# Reshaping a minibinder against a prolyl 4-hydroxylase-like domain

The target is a prolyl 4-hydroxylase alpha subunit Fe(2+) 2OG dioxygenase domain-containing protein from the PVC group, possibly just one domain of it: MNLANLGIFGELEELVQDEELRQLVRRCTTASQRAGQKMRDGFESSDDAKYAVSEAALNGILHRGDDISDIRTNTNISNCLVFHTKNLQGTVIDQEVVDLRNEIDEIVKERAKELFDVPLDAIGVSGHFWYPPGGYMGWHTNLRKPGWRLYINVAEEKDRSFFRYRDPMTGEILTCDDELWNCRVFQIRQDLPFWHCVYSETNRHSFGYRIDKPLES

The starting binder had 69 residues: MEKFKIKNVIVDEDGTIYVILRSDSGQFYIVEVDSFDEVMEVLKNPPPNFKPMDDEDKEKILDLLDEME

The predicted pose of the binder on its target:
Amino acid sequence: MNLANLGIFGELEELVQDEELRQLVRRCTTASQRAGQKMRDGFESSDDAKYAVSEAALNGILHRGDDISDIRTNTNISNCLVFHTKNLQGTVIDQEVVDLRNEIDEIVKERAKELFDVPLDAIGVSGHFWYPPGGYMGWHTNLRKPGWRLYINVAEEKDRSFFRYRDPMTGEILTCDDELWNCRVFQIRQDLPFWHCVYSETNRHSFGYRIDKPLES
Amino acid sequence: MEKFKIKNVIVDEDGTIYVILRSDSGQFYIVEVDSFDEVMEVLKNPPPNFKPMDDEDKEKILDLLDEME
């Protein structure tokens, strides 16, 4: 695969074809939901979730020039469950989840090493995100941490969740409906803000990676 | 009595658990808990360190979220 043809956003097929990875990821999400059941039982979706990921919400942000630090007006506030695997001690995530995440991360890092042509130490883990039904991540750009991002997305139901972004070249808002299993890559460039968001009506998990590779025009 | 809804539960890399809540008036609150079992307890019995998010809290949370999907 040649990254030069991707531009700012793309979907990859190489990792989606890896059946061993797919099985590990499905085991991990099942274990995560079991281990986090009490937390899930306390979760309540937000009535404003659909607005938070809407075109109107983004237009409001862009028109006002809202400061992302003003939480009252910032649609960047998420309604999801976030897990980092490093240094988890088992009180929050059961040991099976940690072990499976380590196996997943090892496979994905080796493939990303080849794909991006970078050393392993240039690849970091961003985390594991669980979106219960009604969960979302509002419009944001990640501009504080430029670089490449790679996400593996797993959903319990096809077409019940999405990744949505604004094409920075055209201004068009594009909705990428989720399959059961997706791999997405995008660039976080300071000179070309990539506004994006996530919404789910099903259990949706994502596993994120940050790649430290010089960005090219 | 003001009611609260859970907006996020975030486990950072050090294992610290943050619970972010929104009140009926739209104010955000933050608290650290020791376990997921305590998340529901926060709603029933807010701990003494329960406070509205200040600017430092907001910046920390936004920094954590800025690495996310």

The binder's first strand paired with the target strand carrying V82, beside target M39. Its second helix ran past target S69 and I71 toward N142 and R144, and its tail lay among target F129, M137 and H140.

All structures and binding changes here were computed by a model judging predicted interfaces, and none was measured. Each variant was built on the best design so far, called the reference, and compared with it.

## 1. I10N and L62F

Binder I10, in the first strand, rested on target V82, while L62, in the second helix, touched target S69. With both swapped, the variant was predicted to bind worse and was dropped. The model could not place it reliably, so its contacts are unknown. Replacing a hydrophobic partner of V82 with an amide is a plausible cause, though the phenylalanine may have contributed.

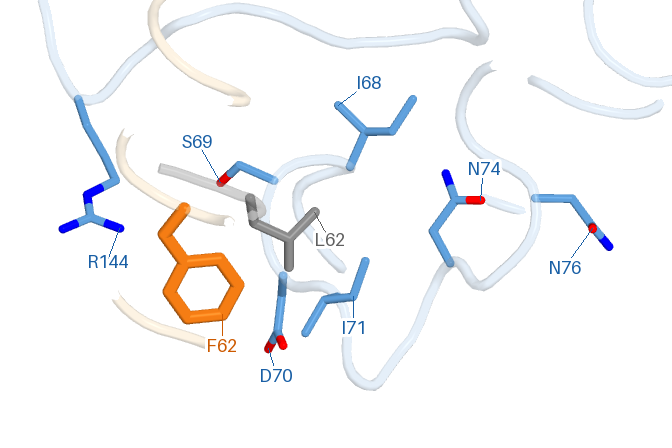
Binder L62F near target S69 and I71, with the old side chain gray, the new one orange and target residues blue. Here and below, any dashes link polar atoms that lie close in one sampled model; a bond that most other predictions lack is treated as absent in the text.

## 2. M68L

Near the binder's end, M68 lay against target V82, F129 and M137. Leucine was predicted to be tolerated, with no real gain, so methionine stayed. L68 kept M137 and exchanged the other two for target H140, suggesting that this region can seat a hydrophobic side chain in more than one way.

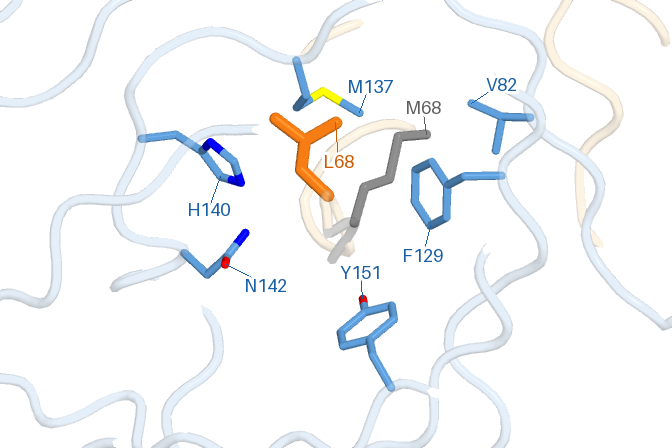
Binder M68L among target V82, F129, M137 and H140.

## 3. D14W and D66Q

Binder loop residue D14 grazed target N87; D66, in the second helix, touched target N142 and R144. The variant scored level with the reference and was not kept. W14 found no lasting partner, while Q66 retained the backbone hydrogen bond to N142 and lay along target R144 and K145. The charge at 66 therefore seemed dispensable.

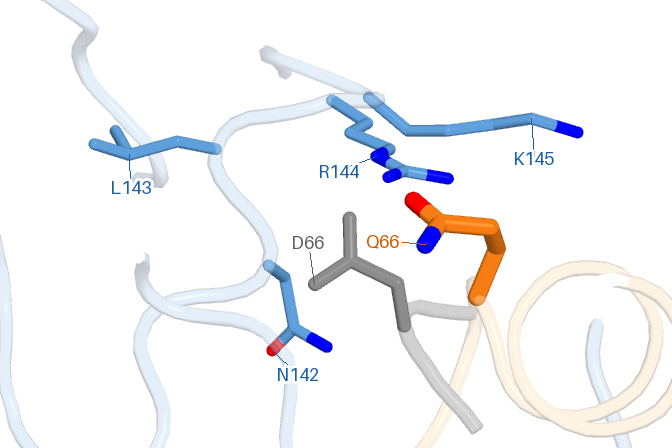
Binder D66Q beside target N142, R144 and K145.

## 4. V9N and M53Q

Binder V9 packed against target M39 and L81 and paired its backbone with V82. M53, in a loop, only brushed target I71. This variant was a poorer predicted binder and was discarded. No dependable pose emerged, but asparagine is an unlikely fit for a hydrophobic patch and favors strands less than valine does. M53Q cannot be cleared.

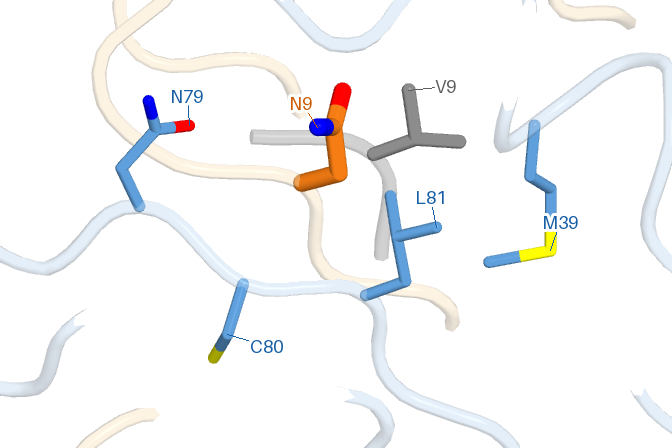
Binder V9N next to target M39 and L81.

## 5. E13Q and M40Q

Binder loop residue E13 leaned on target H84, its backbone bonded to N87, and M40, in the first helix, skimmed target G42. Predicted binding was essentially unchanged, and the reference stood. Q13 loosened its hold, while Q40 hydrogen-bonded to the backbone of target K38, so small losses and gains may have cancelled.

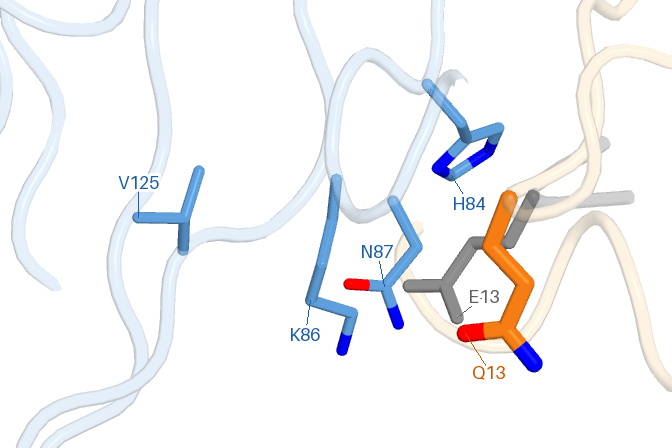
Binder E13Q near target H84, K86 and N87.

## 6. D12L and D14H

Binder D12, in the first strand, and D14 made only glancing contact with target H84 and N87, respectively. The model rated the variant about equal, and neither swap was retained. L12 still just brushed H84 and H14 had no steady partner, as one would expect of peripheral positions.

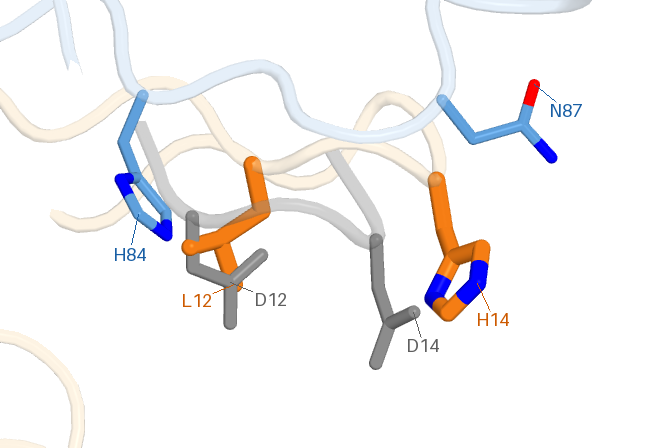
Binder D12L and D14H beside target H84 and N87.

## 7. V9A and D66M

Binder V9 sat on target M39 and L81, and D66 on target N142 and R144. The pair of swaps was predicted to be advantageous and became the reference. A9 gave up side-chain packing but kept its backbone pairing with target V82. M66 reached target H140, and the binder's tail formed new backbone hydrogen bonds to target S126, G127 and R210. Since glutamine at 66 had brought no evident gain, methionine's flexible, nonpolar chain may have seated the tail better, although neither swap was tested alone.

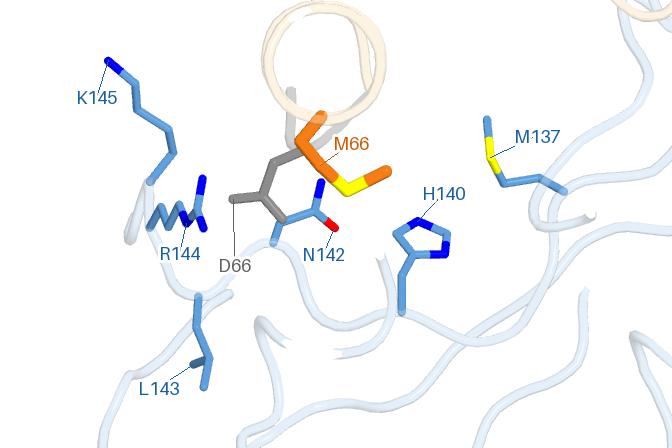
Binder D66M near target H140, N142 and R144.

## 8. N8G and E59P

In the first strand, binder N8 hydrogen-bonded to target S78 and the C80 backbone. In the second helix, E59 formed salt bridges with target R72 and R144. The variant was predicted to bind far worse and was rejected. G8 lost those hydrogen bonds, and P59 held no stable contact. Glycine can loosen a strand and proline can break a helix, so either could explain the fall.

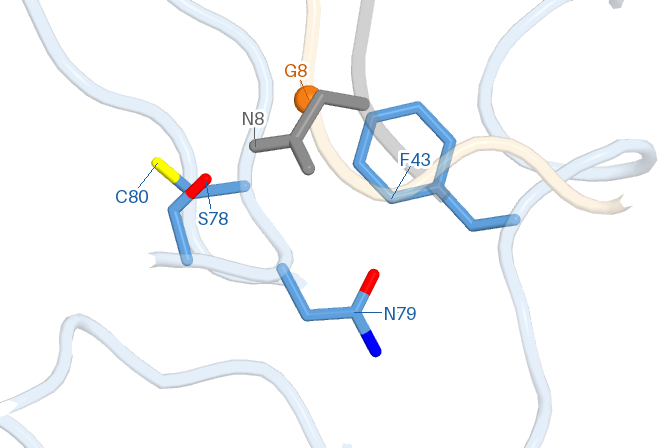
Binder N8G beside target S78, N79 and C80.

## 9. L62Y

Binder L62 now rested on target R72. With tyrosine there, the design was a better predicted binder and took over as the reference. Y62 spread across target I68, I71 and I77, and this lone swap suggests that a broad ring covers those isoleucines better than leucine can. The earlier phenylalanine came with I10N on a different background, so it was no clean test of an aromatic here.

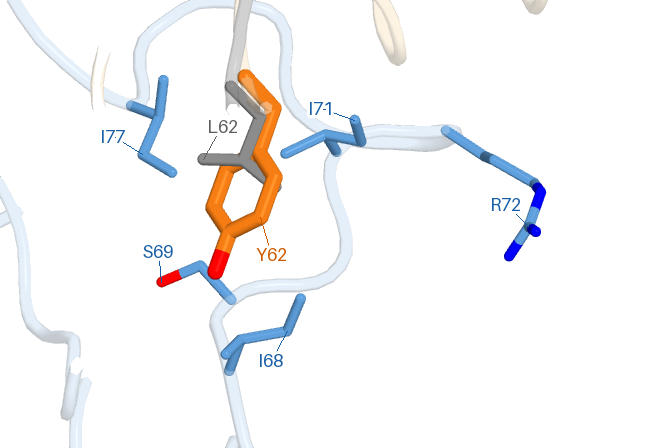
Binder L62Y with target I68, I71, R72 and I77.

## 10. K5L and I10T

Both swaps lay in the binder's first strand, where K5 touched target E44 and I10 covered target V82. The variant was far inferior by the score and was set aside. Its pose was too uncertain to read. Both polar replacements of I10 had now accompanied losses, hinting that V82 needs a hydrophobic partner, though removing a lysine beside E44 could also have hurt.

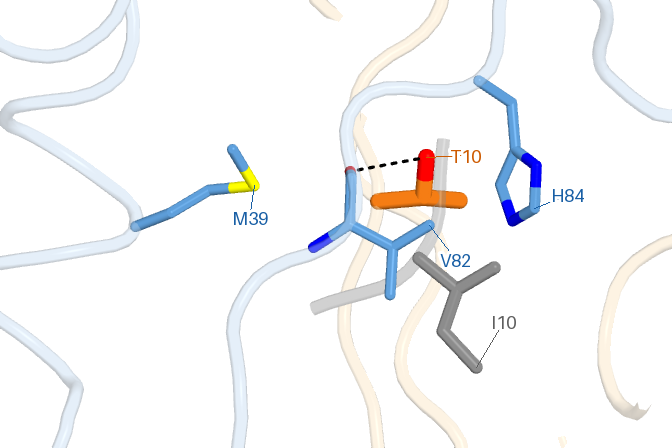
Binder I10T near target V82 and H84.

## 11. E13Q and L65N

Binder E13 contacted target H84 and N87, while L65, in the second helix, lightly touched target I77, S78, V82, F129 and M137. The model made this variant much less likely to bind, so it went no further. Q13 shifted to target K86, and N65 merely grazed target I71. Because E13Q had been tolerated earlier, L65N is the likelier culprit: even light contacts may matter when a leucine fills a largely hydrophobic space.

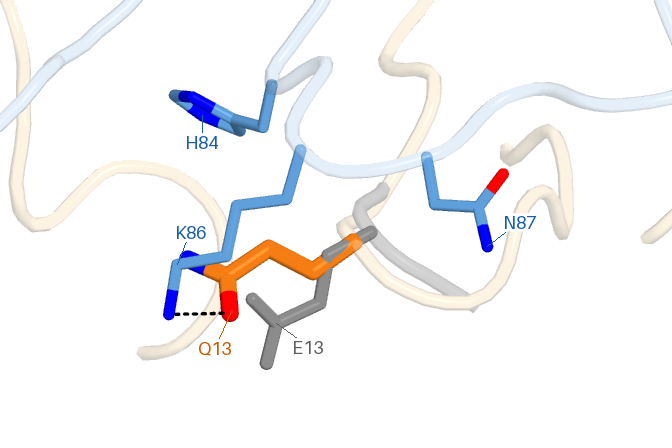
Binder E13Q with target H84, K86 and N87.

## 12. G15W and E67L

Binder G15, in the second strand, brushed target N87, and E67, in the second helix, bonded through its backbone to target R210. The swaps were predicted to be severely damaging and were abandoned. W15 gained packing on target K86 and T91, and L67 lay against target K145. These contacts do not explain the drop; perhaps the binder needed glycine's backbone freedom, or an acid near the target's basic residues.

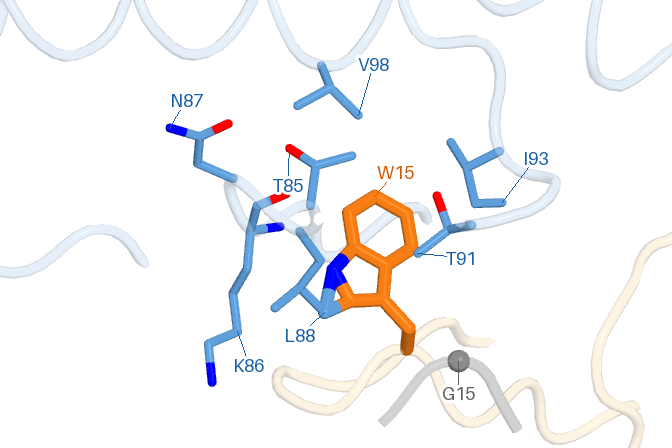
Binder G15W near target K86, N87 and T91.

## 13. A9V and E59I

Binder A9 by now touched target M39, and E59 made a salt bridge with target R72. The variant was superior by the score and became the reference. The restored valine regained target L81, while I59 packed against R72 and target T73. The salt bridge was apparently expendable, perhaps because arginine's aliphatic stem also offers a packing surface. Either swap could have supplied the gain.

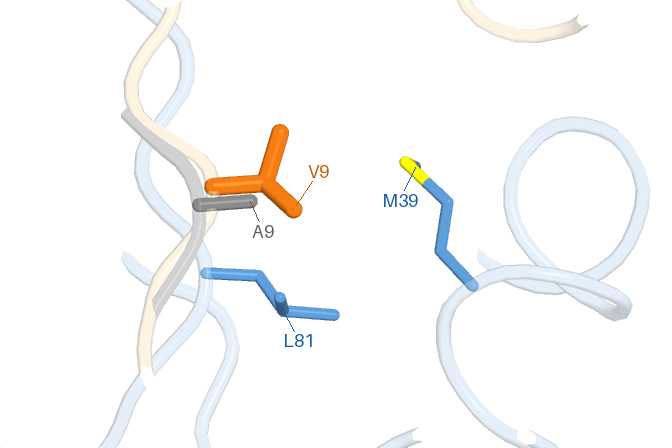
Binder A9V against target M39 and L81.

## 14. S35P and M40E

Binder loop residue S35 had no steady partner, and M40 packed against target K38. The variant was predicted to bind worse, leaving the reference in place. P35 likewise stayed clear of the target, and E40 scarcely reached K38 despite its opposite charge. Glutamine had been tolerated at 40, so the added charge or the proline's effect on the fold may matter more than losing methionine.

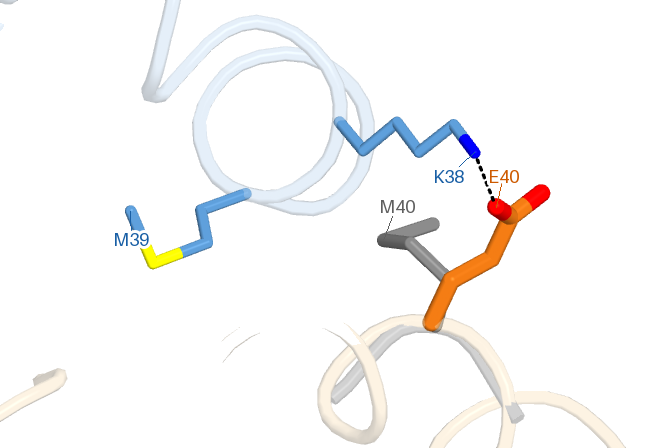
Binder M40E beside target K38 and M39.

## 15. V9M and K58S

Binder V9 contacted target M39 and L81, while K58, in the second helix, lay across target T73 and T75. This variant was more likely to bind, by the model, and was adopted. M9 kept both partners, extended to target F83 and paired its backbone with C80 as well as V82. S58 retained only T73. Fuller coverage of the hydrophobic patch is a reasonable explanation, though the serine's share is unknown.

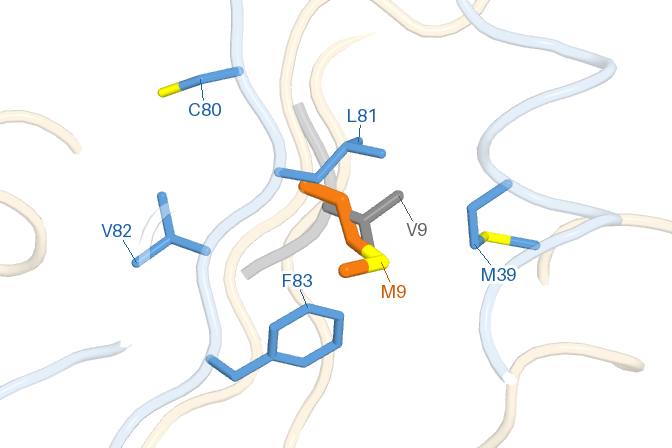
Binder V9M with target M39, L81 and F83.

## What this target wants

The overall best design was variant 15, which differed from the start by V9M, K58S, E59I, L62Y and D66M. It was predicted to bind far better than the start, with a confidently modelled interface.

Its sequence was: MEKFKIKNMIVDEDGTIYVILRSDSGQFYIVEVDSFDEVMEVLKNPPPNFKPMDDEDSIKIYDLLMEME

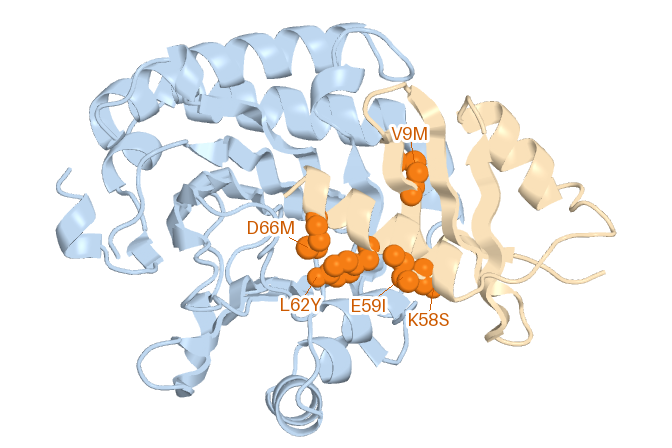
The final complex, with the target pale blue, the binder pale orange and side chains that differ from the start as orange spheres.

The predictions favor a binder strand, spanning positions 7 to 11, paired along target C80 to H84. Binder N8 supplies hydrogen bonds, while nonpolar side chains at 9 and 10 cover target M39, L81, F83 and V82. Alanine sufficed at 9, but the best design used methionine.

Along the second helix, they favor hydrophobic packing: isoleucine at binder position 59 against target R72 and T73, tyrosine at 62 over target I71 and I77, leucine at 65 near target M137, and methionine at 66 against target H140 and N142. Methionine or leucine served at 68. Only the tyrosine's predicted benefit was shown in isolation.

The model disfavored variants with polar residues at binder positions 9, 10 or 65, glycine at 8, or proline at 59, along with the pairs G15W with E67L and S35P with M40E. All came from double swaps, so individual blame remains an inference. Changes at binder positions 12 to 14 offered no evident gain.